# Sequence changes in a minibinder against a DUF4468 domain-containing protein from *Hymenobacter*

Target sequence: MKLLFIVSSLLSSVGLYAQTTAVTTLPVDAQTQRVTYSEIVTVDGVKQSELYSRAKLWLALTFDDAKDVIKVDEKDAGLLLIRAYTDLPIRLTQGSLAPVNQEAGYMMTLNFKDGRYKYTLTNYNLIVGSLAVPVEKEISAQMSKPKNKGAFIAKQYEEQVATYAKSLAESLSATLHKPVSGEDNW

Starting binder sequence: SEEERKRRIKEFLRILEDYFRNLYEAGAPVDEIQNAEILAYLAARGAPEAVLGAVDIMYNYFKSQQ

A model of the two together, with the target as the first chain:
């Protein structure tokens, strides 16, 4: 009797907490409360060291200076940690003729094992003046505005973060599935 | 030049950031009416949309610090 009441009460509390954290449609990691994209991708027959080499090529092709974005490089552990920046094209109003380029920083972790890799994209921050504003905070603030005044901008951020993350993951996958030897035989 | 324009915008945004911070620290943060007036003033003087967007992000940030 008592145990059943305790379990019921705990389940009700968990449900309430889940409702109060659902401010964005983007995937949010429950532990960090940060927007997070992560996937384990199979690359059959490719060893960890080759996946690492292909990832280094991808970094050089994707970023203007790959040395500036790499913060941790542990080849033997199969780990790369990247801090990078991008411009998010954000329309401020539905009538805007062109988007503004809002600078955003983010973190990407790459882990490699024989036959697979894992990427994790998270910690999106809007760079404004000296501030690094978590994108989740800006989305929440815009969604909290009366009469849905911020709903369009919040949706712009959600769409552009998702689009950028998808594009980056697809670009990474394309490079990590291509043999490097064919490009080396010029 | 585009690099010089970006630098000038960043310098201006740092001045606005200090203004918001000083008011927040003094216990008199910019309210919604004042923020709307700042945005209207900047828009009337031809400020780029990127500046207007950045000001709104700054306002939301400092408002959330209450």
């Amino acid at each position: 009797m008592k145990l059943l009441f305790i379990v019921s009460s705990l389940l009700s509390s968990v449900g309430l907490y889940a409702q109060t954290t659902a401010v964005t449609t983007l995937p949010v990691d429950a532990q960090t409360q940060r927007v997070t994209y992560s996937e384990i991708v199979t690359v059959d027959g490719v060893k960890q060291s080759e996946l690492y080499s292909r990832a280094k090529l991808w970094l050089a092709l994707t970023f203007d200076d790959a040395k500036d974005v790499i913060k941790v490089d542990e080849k033997d552990a199969g780990l790369l940690l990247i801090r990078a920046y991008t411009d998010l094209p954000i329309r401020l109003t539905q009538g805007s003729l062109a988007p503004v380029n809002q600078e955003a920083g983010y973190m990407m972790t790459l882990n490699f094992k024989d036959g697979r890799y894992k990427y994790t994209l998270t910690n999106y921050n809007l760079i404004v003046g000296s501030l690094a504003v978590p994108v989740e905070k800006e989305i929440s603030a815009q969604m909290s505005k009366p009469k849905n005044k911020g709903a369009f901008i919040a949706k712009q951020y959600e769409e552009q973060v998702a689009t950028y993350a998808k594009s980056l993951a697809e670009s990474l996958s394309a490079t990590l599935h291509k043999p490097v030897s064919g490009e080396d035989n010029w | 030049s585009e690099e010089e324009r970006k630098r000038r915008i960043k310098e201006f945004l740092r001045i606005l950031e200090d203004y918001f911070r000083n008011l927040y620290e003094a216990g008199a943060p910019v309210d919604e009416i004042q923020n709307a007036e700042i945005l209207a003033y900047l828009a009337a003087r031809g400020a780029p949309e990127a500046v207007l967007g950045a000001v709104d992000i700054m306002y939301n940030y400092f408002k959330s610090q209450q």

Every structure and every binding effect described here is a computational prediction, not a measurement.

## Ile9→Ser

Ile9→Ser, on helix 1 of the binder, is flagged as probably indistinguishable from the template, here the starting design, in predicted binding. Neither side chain has a steady contact with the target, so exchanging a greasy residue for a small polar one probably leaves the interface as it was. The template is unchanged.

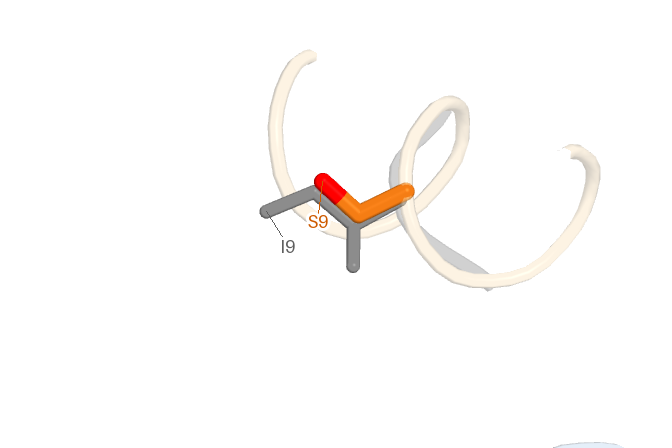
Close-up of Ile9→Ser, with the old side chain in gray, the new one in orange and the target's residues in blue; no target residue is close enough to be drawn. Dashes in these pictures mark polar contacts in a single prediction; some don't hold up in repeat predictions, and the text doesn't count them.

## Arg14→Leu / Ile57→Trp

Applied to the template, Arg14→Leu/Ile57→Trp strongly disfavors predicted binding. In the template, Arg14 on helix 1 lies against target Gly129 and Ser130, while Ile57 on helix 3 packs against target Val128, Val133 and Glu138. With both substitutions the model finds no reliable placement. Trp is much bulkier than Ile and may not fit the same space, but the round does not separate the two changes. The template stays.

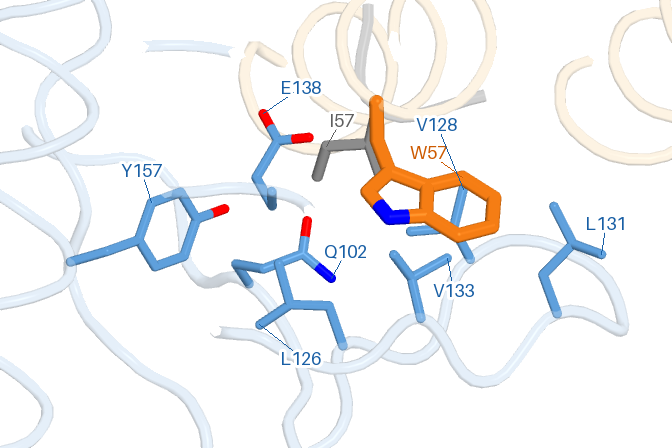
Close-up of Ile57→Trp, laid onto the earlier design's pose, with target Gln102, Leu126, Val128, Leu131, Val133, Glu138 and Tyr157.

## Asn22→Arg / Ile33→Ala

The Asn22→Arg/Ile33→Ala variant is predicted to bind the target better than the template. Position 22 is on helix 1 and position 33 on helix 2, and neither has a steady target contact before or after. The contacts therefore do not explain the gain, nor show which substitution brings it. Both are carried forward in the new template.

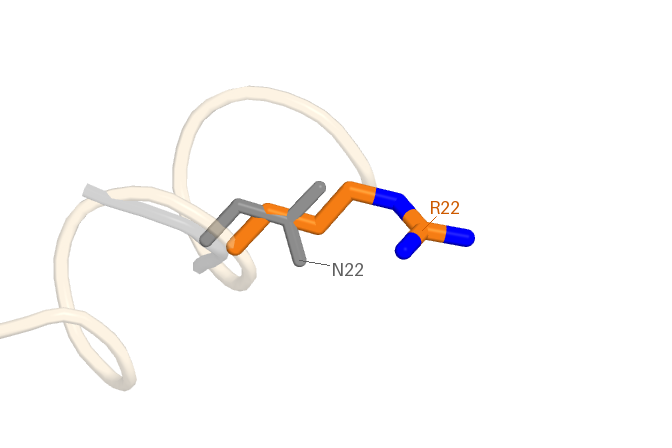
Close-up of Asn22→Arg; no target residue is close enough to be drawn.

## Glu17→Thr / Glu49→His

Glu17→Thr/Glu49→His is flagged as probably much looser than the template in predicted binding. Glu17, on helix 1, hydrogen-bonds to target Ser130, including its backbone, and packs on Ser130 and Leu131. Glu49, on helix 3, only grazes Leu92, Ser96, Ala98 and Val100. The variant has no dependable predicted pose. Thr is shorter than Glu and uncharged, so it may be unable to replace Glu17's contacts, though His49 could contribute. The template stays.

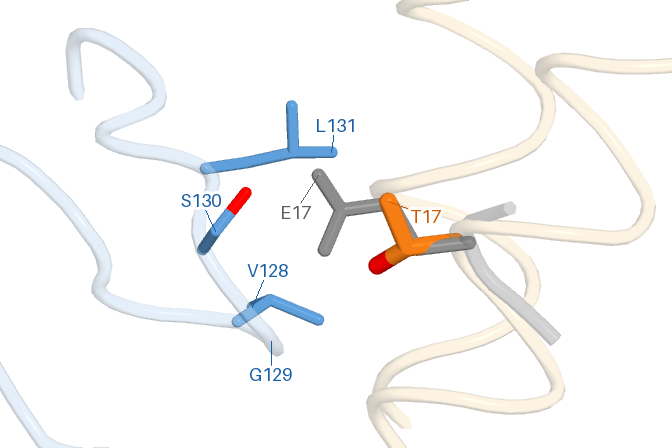
Close-up of Glu17→Thr, laid onto the earlier design's pose, with target Val128, Gly129, Ser130 and Leu131.

## Ile57→His / Tyr61→Val

Applied to the template, Ile57→His/Tyr61→Val strongly disfavors predicted binding. Both positions are on helix 3: Ile57 packs on target Val128, Val133 and Glu138, and Tyr61 on Leu131 and Val133. The prediction no longer settles on one arrangement. His is more polar than Ile and Val smaller than Tyr, so the pair probably covers this largely greasy surface less well; their shares cannot be separated. The template stays.

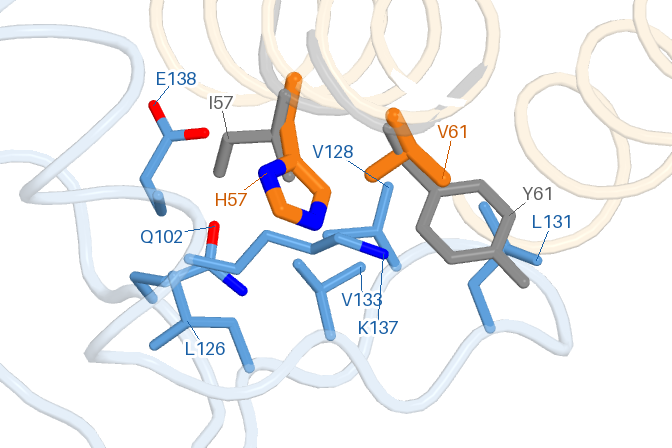
Close-up of Ile57→His and Tyr61→Val, laid onto the earlier design's pose, with target Gln102, Leu126, Val128, Leu131, Val133, Lys137 and Glu138.

## Glu17→His

The Glu17→His variant is predicted to bind the target much worse than the template. This round tests position 17 alone. His17 still hydrogen-bonds to target Ser130 and packs on Ser130 and Leu131, but the bond to the Ser130 backbone is gone. The likely reason is that His lacks the carboxylate with which Glu makes both kinds of bond. The template stays.

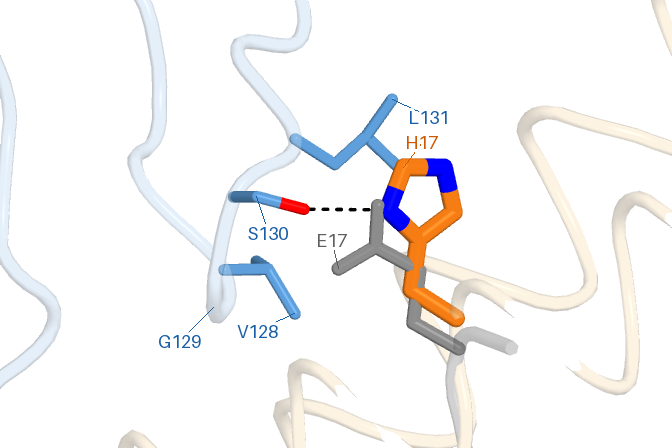
Close-up of Glu17→His with target Val128, Gly129, Ser130 and Leu131.

## Leu13→Thr

Leu13→Thr, on helix 1, is flagged as probably tighter than the template in predicted binding. Leu13 comes only marginally near target Gly129, whereas Thr13 packs on Val128. Elsewhere, binder Ala50 loses its packing on target Val100. The new contact may help, but with one gained and another lost, the explanation is tentative. Thr13 joins Arg22 and Ala33 in the new template.

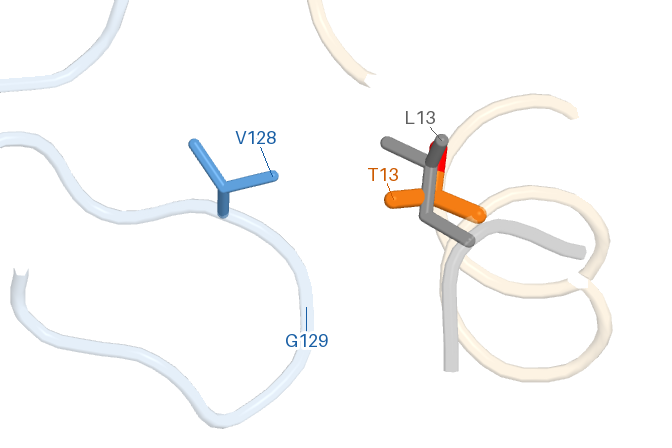
Close-up of Leu13→Thr with target Val128 and Gly129.

## Arg14→Asn / Glu17→Ala / Ala54→Pro

Applied to the template, Arg14→Asn/Glu17→Ala/Ala54→Pro disfavors predicted binding. Asn14 hydrogen-bonds to the backbone of target Gly129 and packs there, but loses Arg14's contact with Ser130. Ala17 gives up Glu17's hydrogen bonds and touches Val128 instead. Pro54, on helix 3, stays at the margin of Val128 and also nears Gln102. Binder Asp18 and Arg21 now hydrogen-bond to Ser130, and Glu32 forms a salt bridge with target Lys145, while Thr13 leaves Val128. The missing carboxylate at 17 is a plausible cause, but the substitutions are not separated. The template stays.

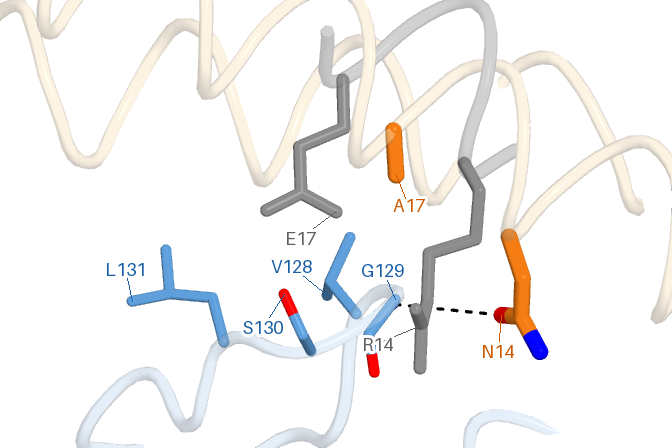
Close-up of Glu17→Ala and Arg14→Asn with target Val128, Gly129, Ser130 and Leu131.

## Thr13→Leu / Glu37→Ala

The Thr13→Leu/Glu37→Ala variant is predicted to bind the target worse than the template. Leu13 gives up Thr13's packing on target Val128 and only skirts Gly129. Glu37, on helix 2, has no steady target contact, nor does Ala37. Ala50 regains Val100, while Arg14 loses Ser130. Losing the Val128 contact may matter, but Glu37→Ala cannot be excluded as a cause. The template keeps Thr13 and Glu37.

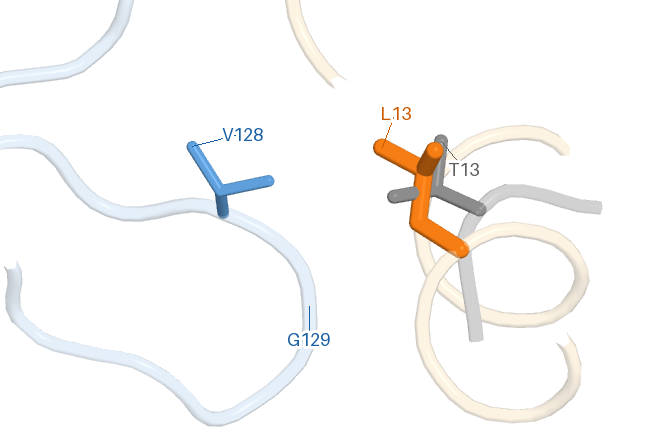
Close-up of Thr13→Leu with target Val128 and Gly129.

## Asp56→Asn

Asp56→Asn, on helix 3, is flagged as probably looser than the template in predicted binding. Asp56 hydrogen-bonds to target Gln142 and forms a salt bridge with Lys145, despite sitting near the like-charged Glu138. Asn56 has only a marginal contact with Lys145, although binder Phe62 gains packing on Leu131. The likely reason is charge: neutral Asn cannot form the salt bridge. The template stays.

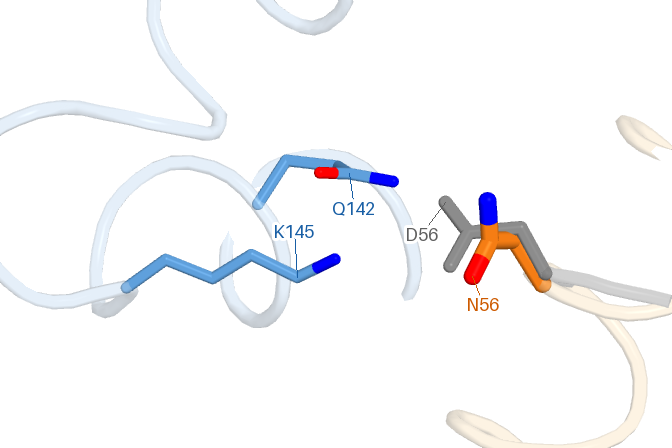
Close-up of Asp56→Asn with target Gln142 and Lys145.

## Ser1→Gly / Thr13→Leu / Leu16→Gly

Applied to the template, Ser1→Gly/Thr13→Leu/Leu16→Gly favors predicted binding. Position 1 is in a loop and position 16 on helix 1; neither touches the target steadily before or after. Leu13 again gives up Val128 for a slight approach to Gly129. Binder Glu49 gains packing on target Leu92 and Val100, and Ala50 on Val100, while Arg14 loses Gly129 and Ser130 and Glu17 loses Leu131. These mixed shifts do not show which substitution helps. All three enter the new template, which therefore has Leu13 again.

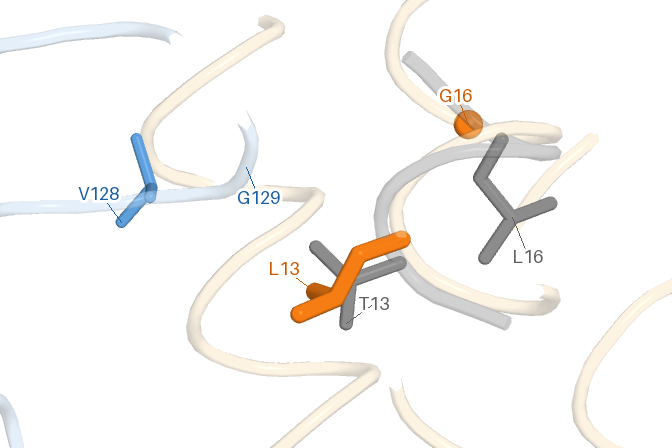
Close-up of Thr13→Leu and Leu16→Gly with target Val128 and Gly129.

## Ile57→Met / Tyr61→Ile

The Ile57→Met/Tyr61→Ile variant is predicted to bind the target much worse than the template. Ile57 now packs on target Gln102, Leu126, Val128, Val133 and Glu138; Met57 keeps all but Val133. Ile61 keeps Tyr61's contact with Val133 but loses Leu131. Contacts from Glu17, Glu49 and Ala54 also thin out. Greasiness alone is apparently not enough here, and side-chain shape may matter, though the two changes remain entangled. The template stays.

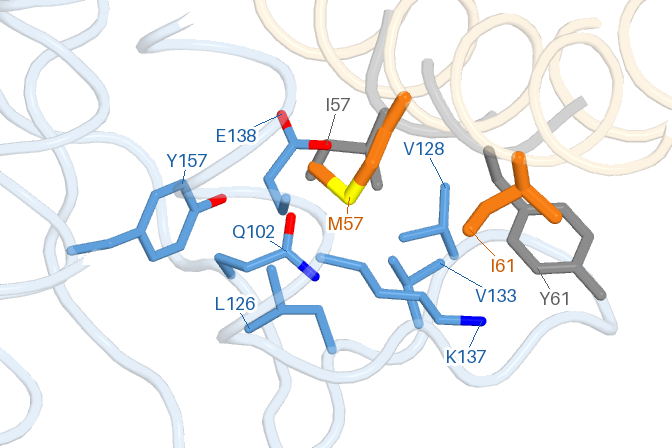
Close-up of Ile57→Met and Tyr61→Ile with target Gln102, Leu126, Val128, Val133, Lys137, Glu138 and Tyr157.

## Glu17→Lys / Phe62→Leu

Glu17→Lys/Phe62→Leu is flagged as probably much looser than the template in predicted binding. Glu17 holds target Ser130 through hydrogen bonds and packing, and Phe62, on helix 3, packs on Leu131. With both replaced, no trustworthy pose emerges. Lys reverses the charge at 17 and removes the carboxylate, a likely cause, but the loss of Phe62's aromatic ring may add to it. The template stays.

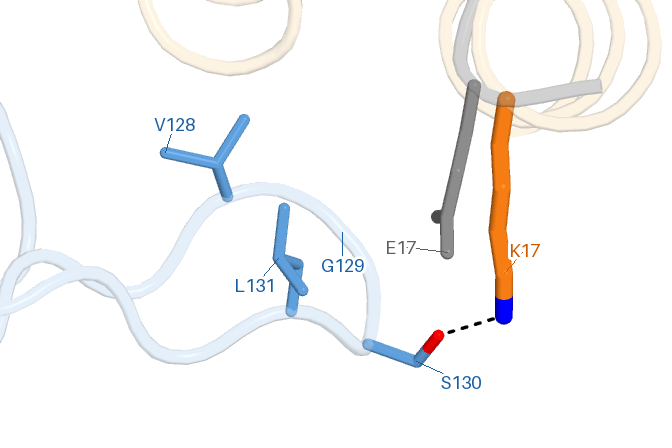
Close-up of Glu17→Lys with target Val128, Gly129, Ser130 and Leu131.

## Leu13→Phe

Applied to the template, Leu13→Phe strongly disfavors predicted binding. Leu13 makes only slight contact with target Gly129, whereas Phe13 packs on Arg83 and Ala132 in a shifted pose. The larger aromatic side chain probably does not fit the original arrangement. The template stays.

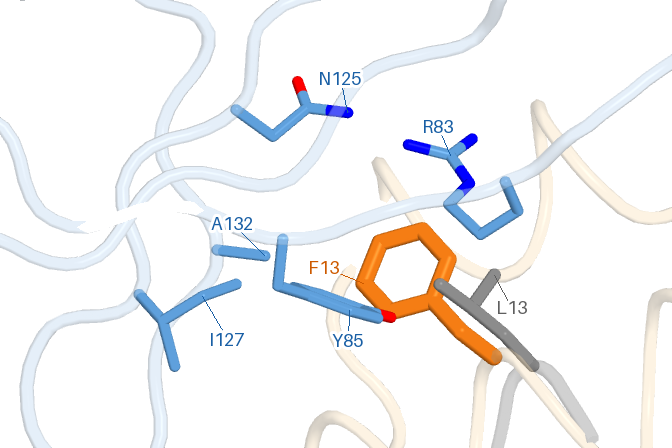
Close-up of Leu13→Phe, the old binder laid onto the new pose, with target Arg83, Tyr85, Asn125, Ile127 and Ala132.

## Glu49→Asp

The Glu49→Asp variant is predicted to bind the target about as well as the template. Glu49 packs on target Leu92 and Val100; Asp49, one carbon shorter with the same charge, only brushes them. That packing probably contributes little by itself. The template keeps Glu49.

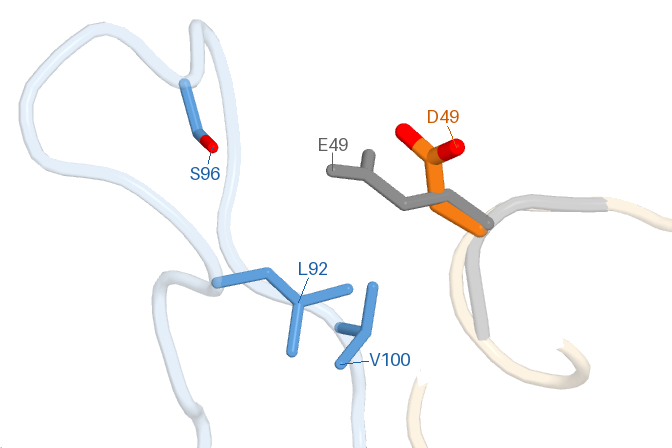
Close-up of Glu49→Asp with target Leu92, Ser96 and Val100.

## Asp18→Glu / Lys63→Ser

Asp18→Glu/Lys63→Ser is flagged as probably indistinguishable from the template in predicted binding. Neither position, 18 on helix 1 or 63 on helix 3, has a steady target contact before or after, which probably explains the small effect. Elsewhere, Glu17 regains Leu131, Glu49 hydrogen-bonds to target Ser96, and Asp56 is no longer close to Glu138. The template stays.

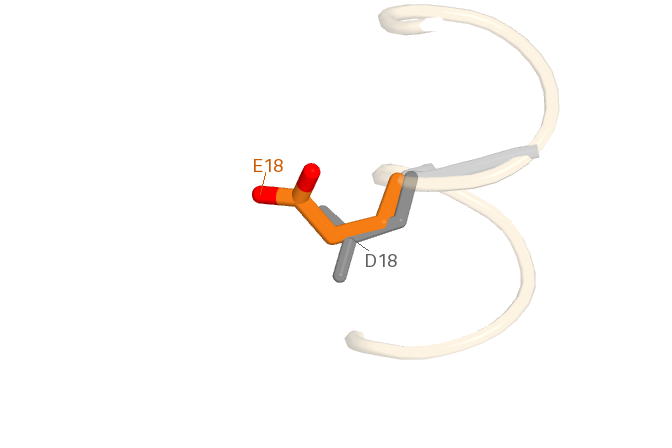
Close-up of Asp18→Glu; no target residue is close enough to be drawn.

## Ala54→Leu / Tyr61→Phe

Applied to the template, Ala54→Leu/Tyr61→Phe strongly disfavors predicted binding. Leu54 still packs on target Val128, and Phe61 on Leu131 and Val133. Around them, however, Glu49 loses Leu92 and Val100, and Ile57 loses Gln102, while Glu17 gains Leu131. The bulkier residue at 54 may push neighbors out of place, but the loss of Tyr61's hydroxyl could also matter. The template stays.

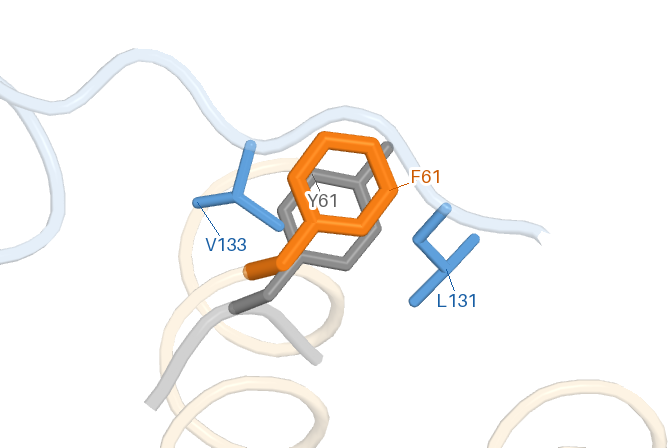
Close-up of Tyr61→Phe with target Leu131 and Val133.

## Ala54→Ile / Met58→Ile / Ser64→Leu

The Ala54→Ile/Met58→Ile/Ser64→Leu variant is predicted to bind the target much worse than the template. All three positions are on helix 3. Ile54 keeps target Val128, Ile58 keeps Val128 and Leu131, and Leu64 gains packing on Lys137. Yet Glu49 again loses Leu92 and Val100, and Ile57 loses Gln102. Extra bulk at 54 is a plausible cause, but it is not isolated. The template stays.

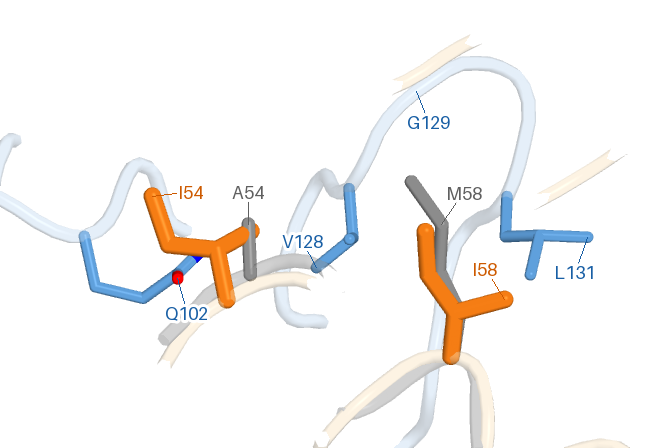
Close-up of Met58→Ile and Ala54→Ile with target Gln102, Val128, Gly129 and Leu131.

## The final design

The best design is the template set by Ser1→Gly/Thr13→Leu/Leu16→Gly. It differs from the starting binder by Ser1→Gly, Leu16→Gly, Asn22→Arg and Ile33→Ala, and is predicted to bind far better. None of these four residues steadily touches the target, so direct contacts do not explain the gain.

Final binder sequence: GEEERKRRIKEFLRIGEDYFRRLYEAGAPVDEAQNAEILAYLAARGAPEAVLGAVDIMYNYFKSQQ

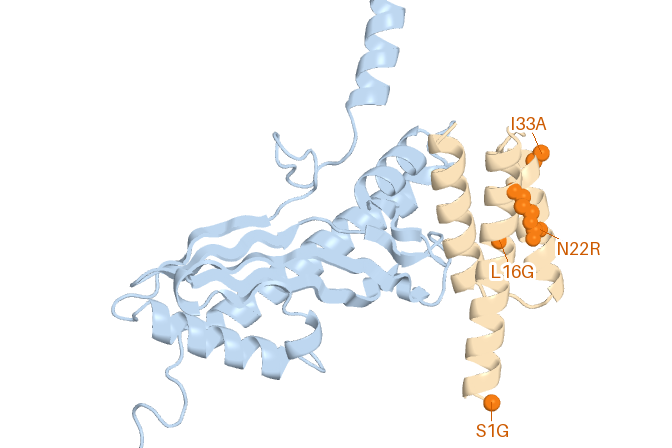
The whole final complex, with the target in pale blue, the binder in pale orange and the side chains that differ from the start as orange spheres.

## What this target wants from a binder

The predictions favor a binder that presents helix 3 to the target's greasy strand surface and anchors helix 1 at Ser130. At position 17 they favor Glu: His alone is much worse, and Thr, Ala and Lys all appear in losing combinations. At position 56 they favor a negative charge that can pair with target Lys145, since Asn alone is worse.

On helix 3, the predictions favor keeping Ile57 and Tyr61 over target Val128, Leu131 and Val133. Every variant tried at either position is much worse, but always alongside another substitution. Ala54 probably needs to stay small, with the same doubt. Position 13 accepts Leu or Thr depending on its surroundings, but Phe is best avoided. Glu49 can shorten to Asp at little predicted cost.

Finally, residues away from the interface deserve attention: some substitutions there change nothing, while others accompany clear predicted gains that contacts alone would not reveal.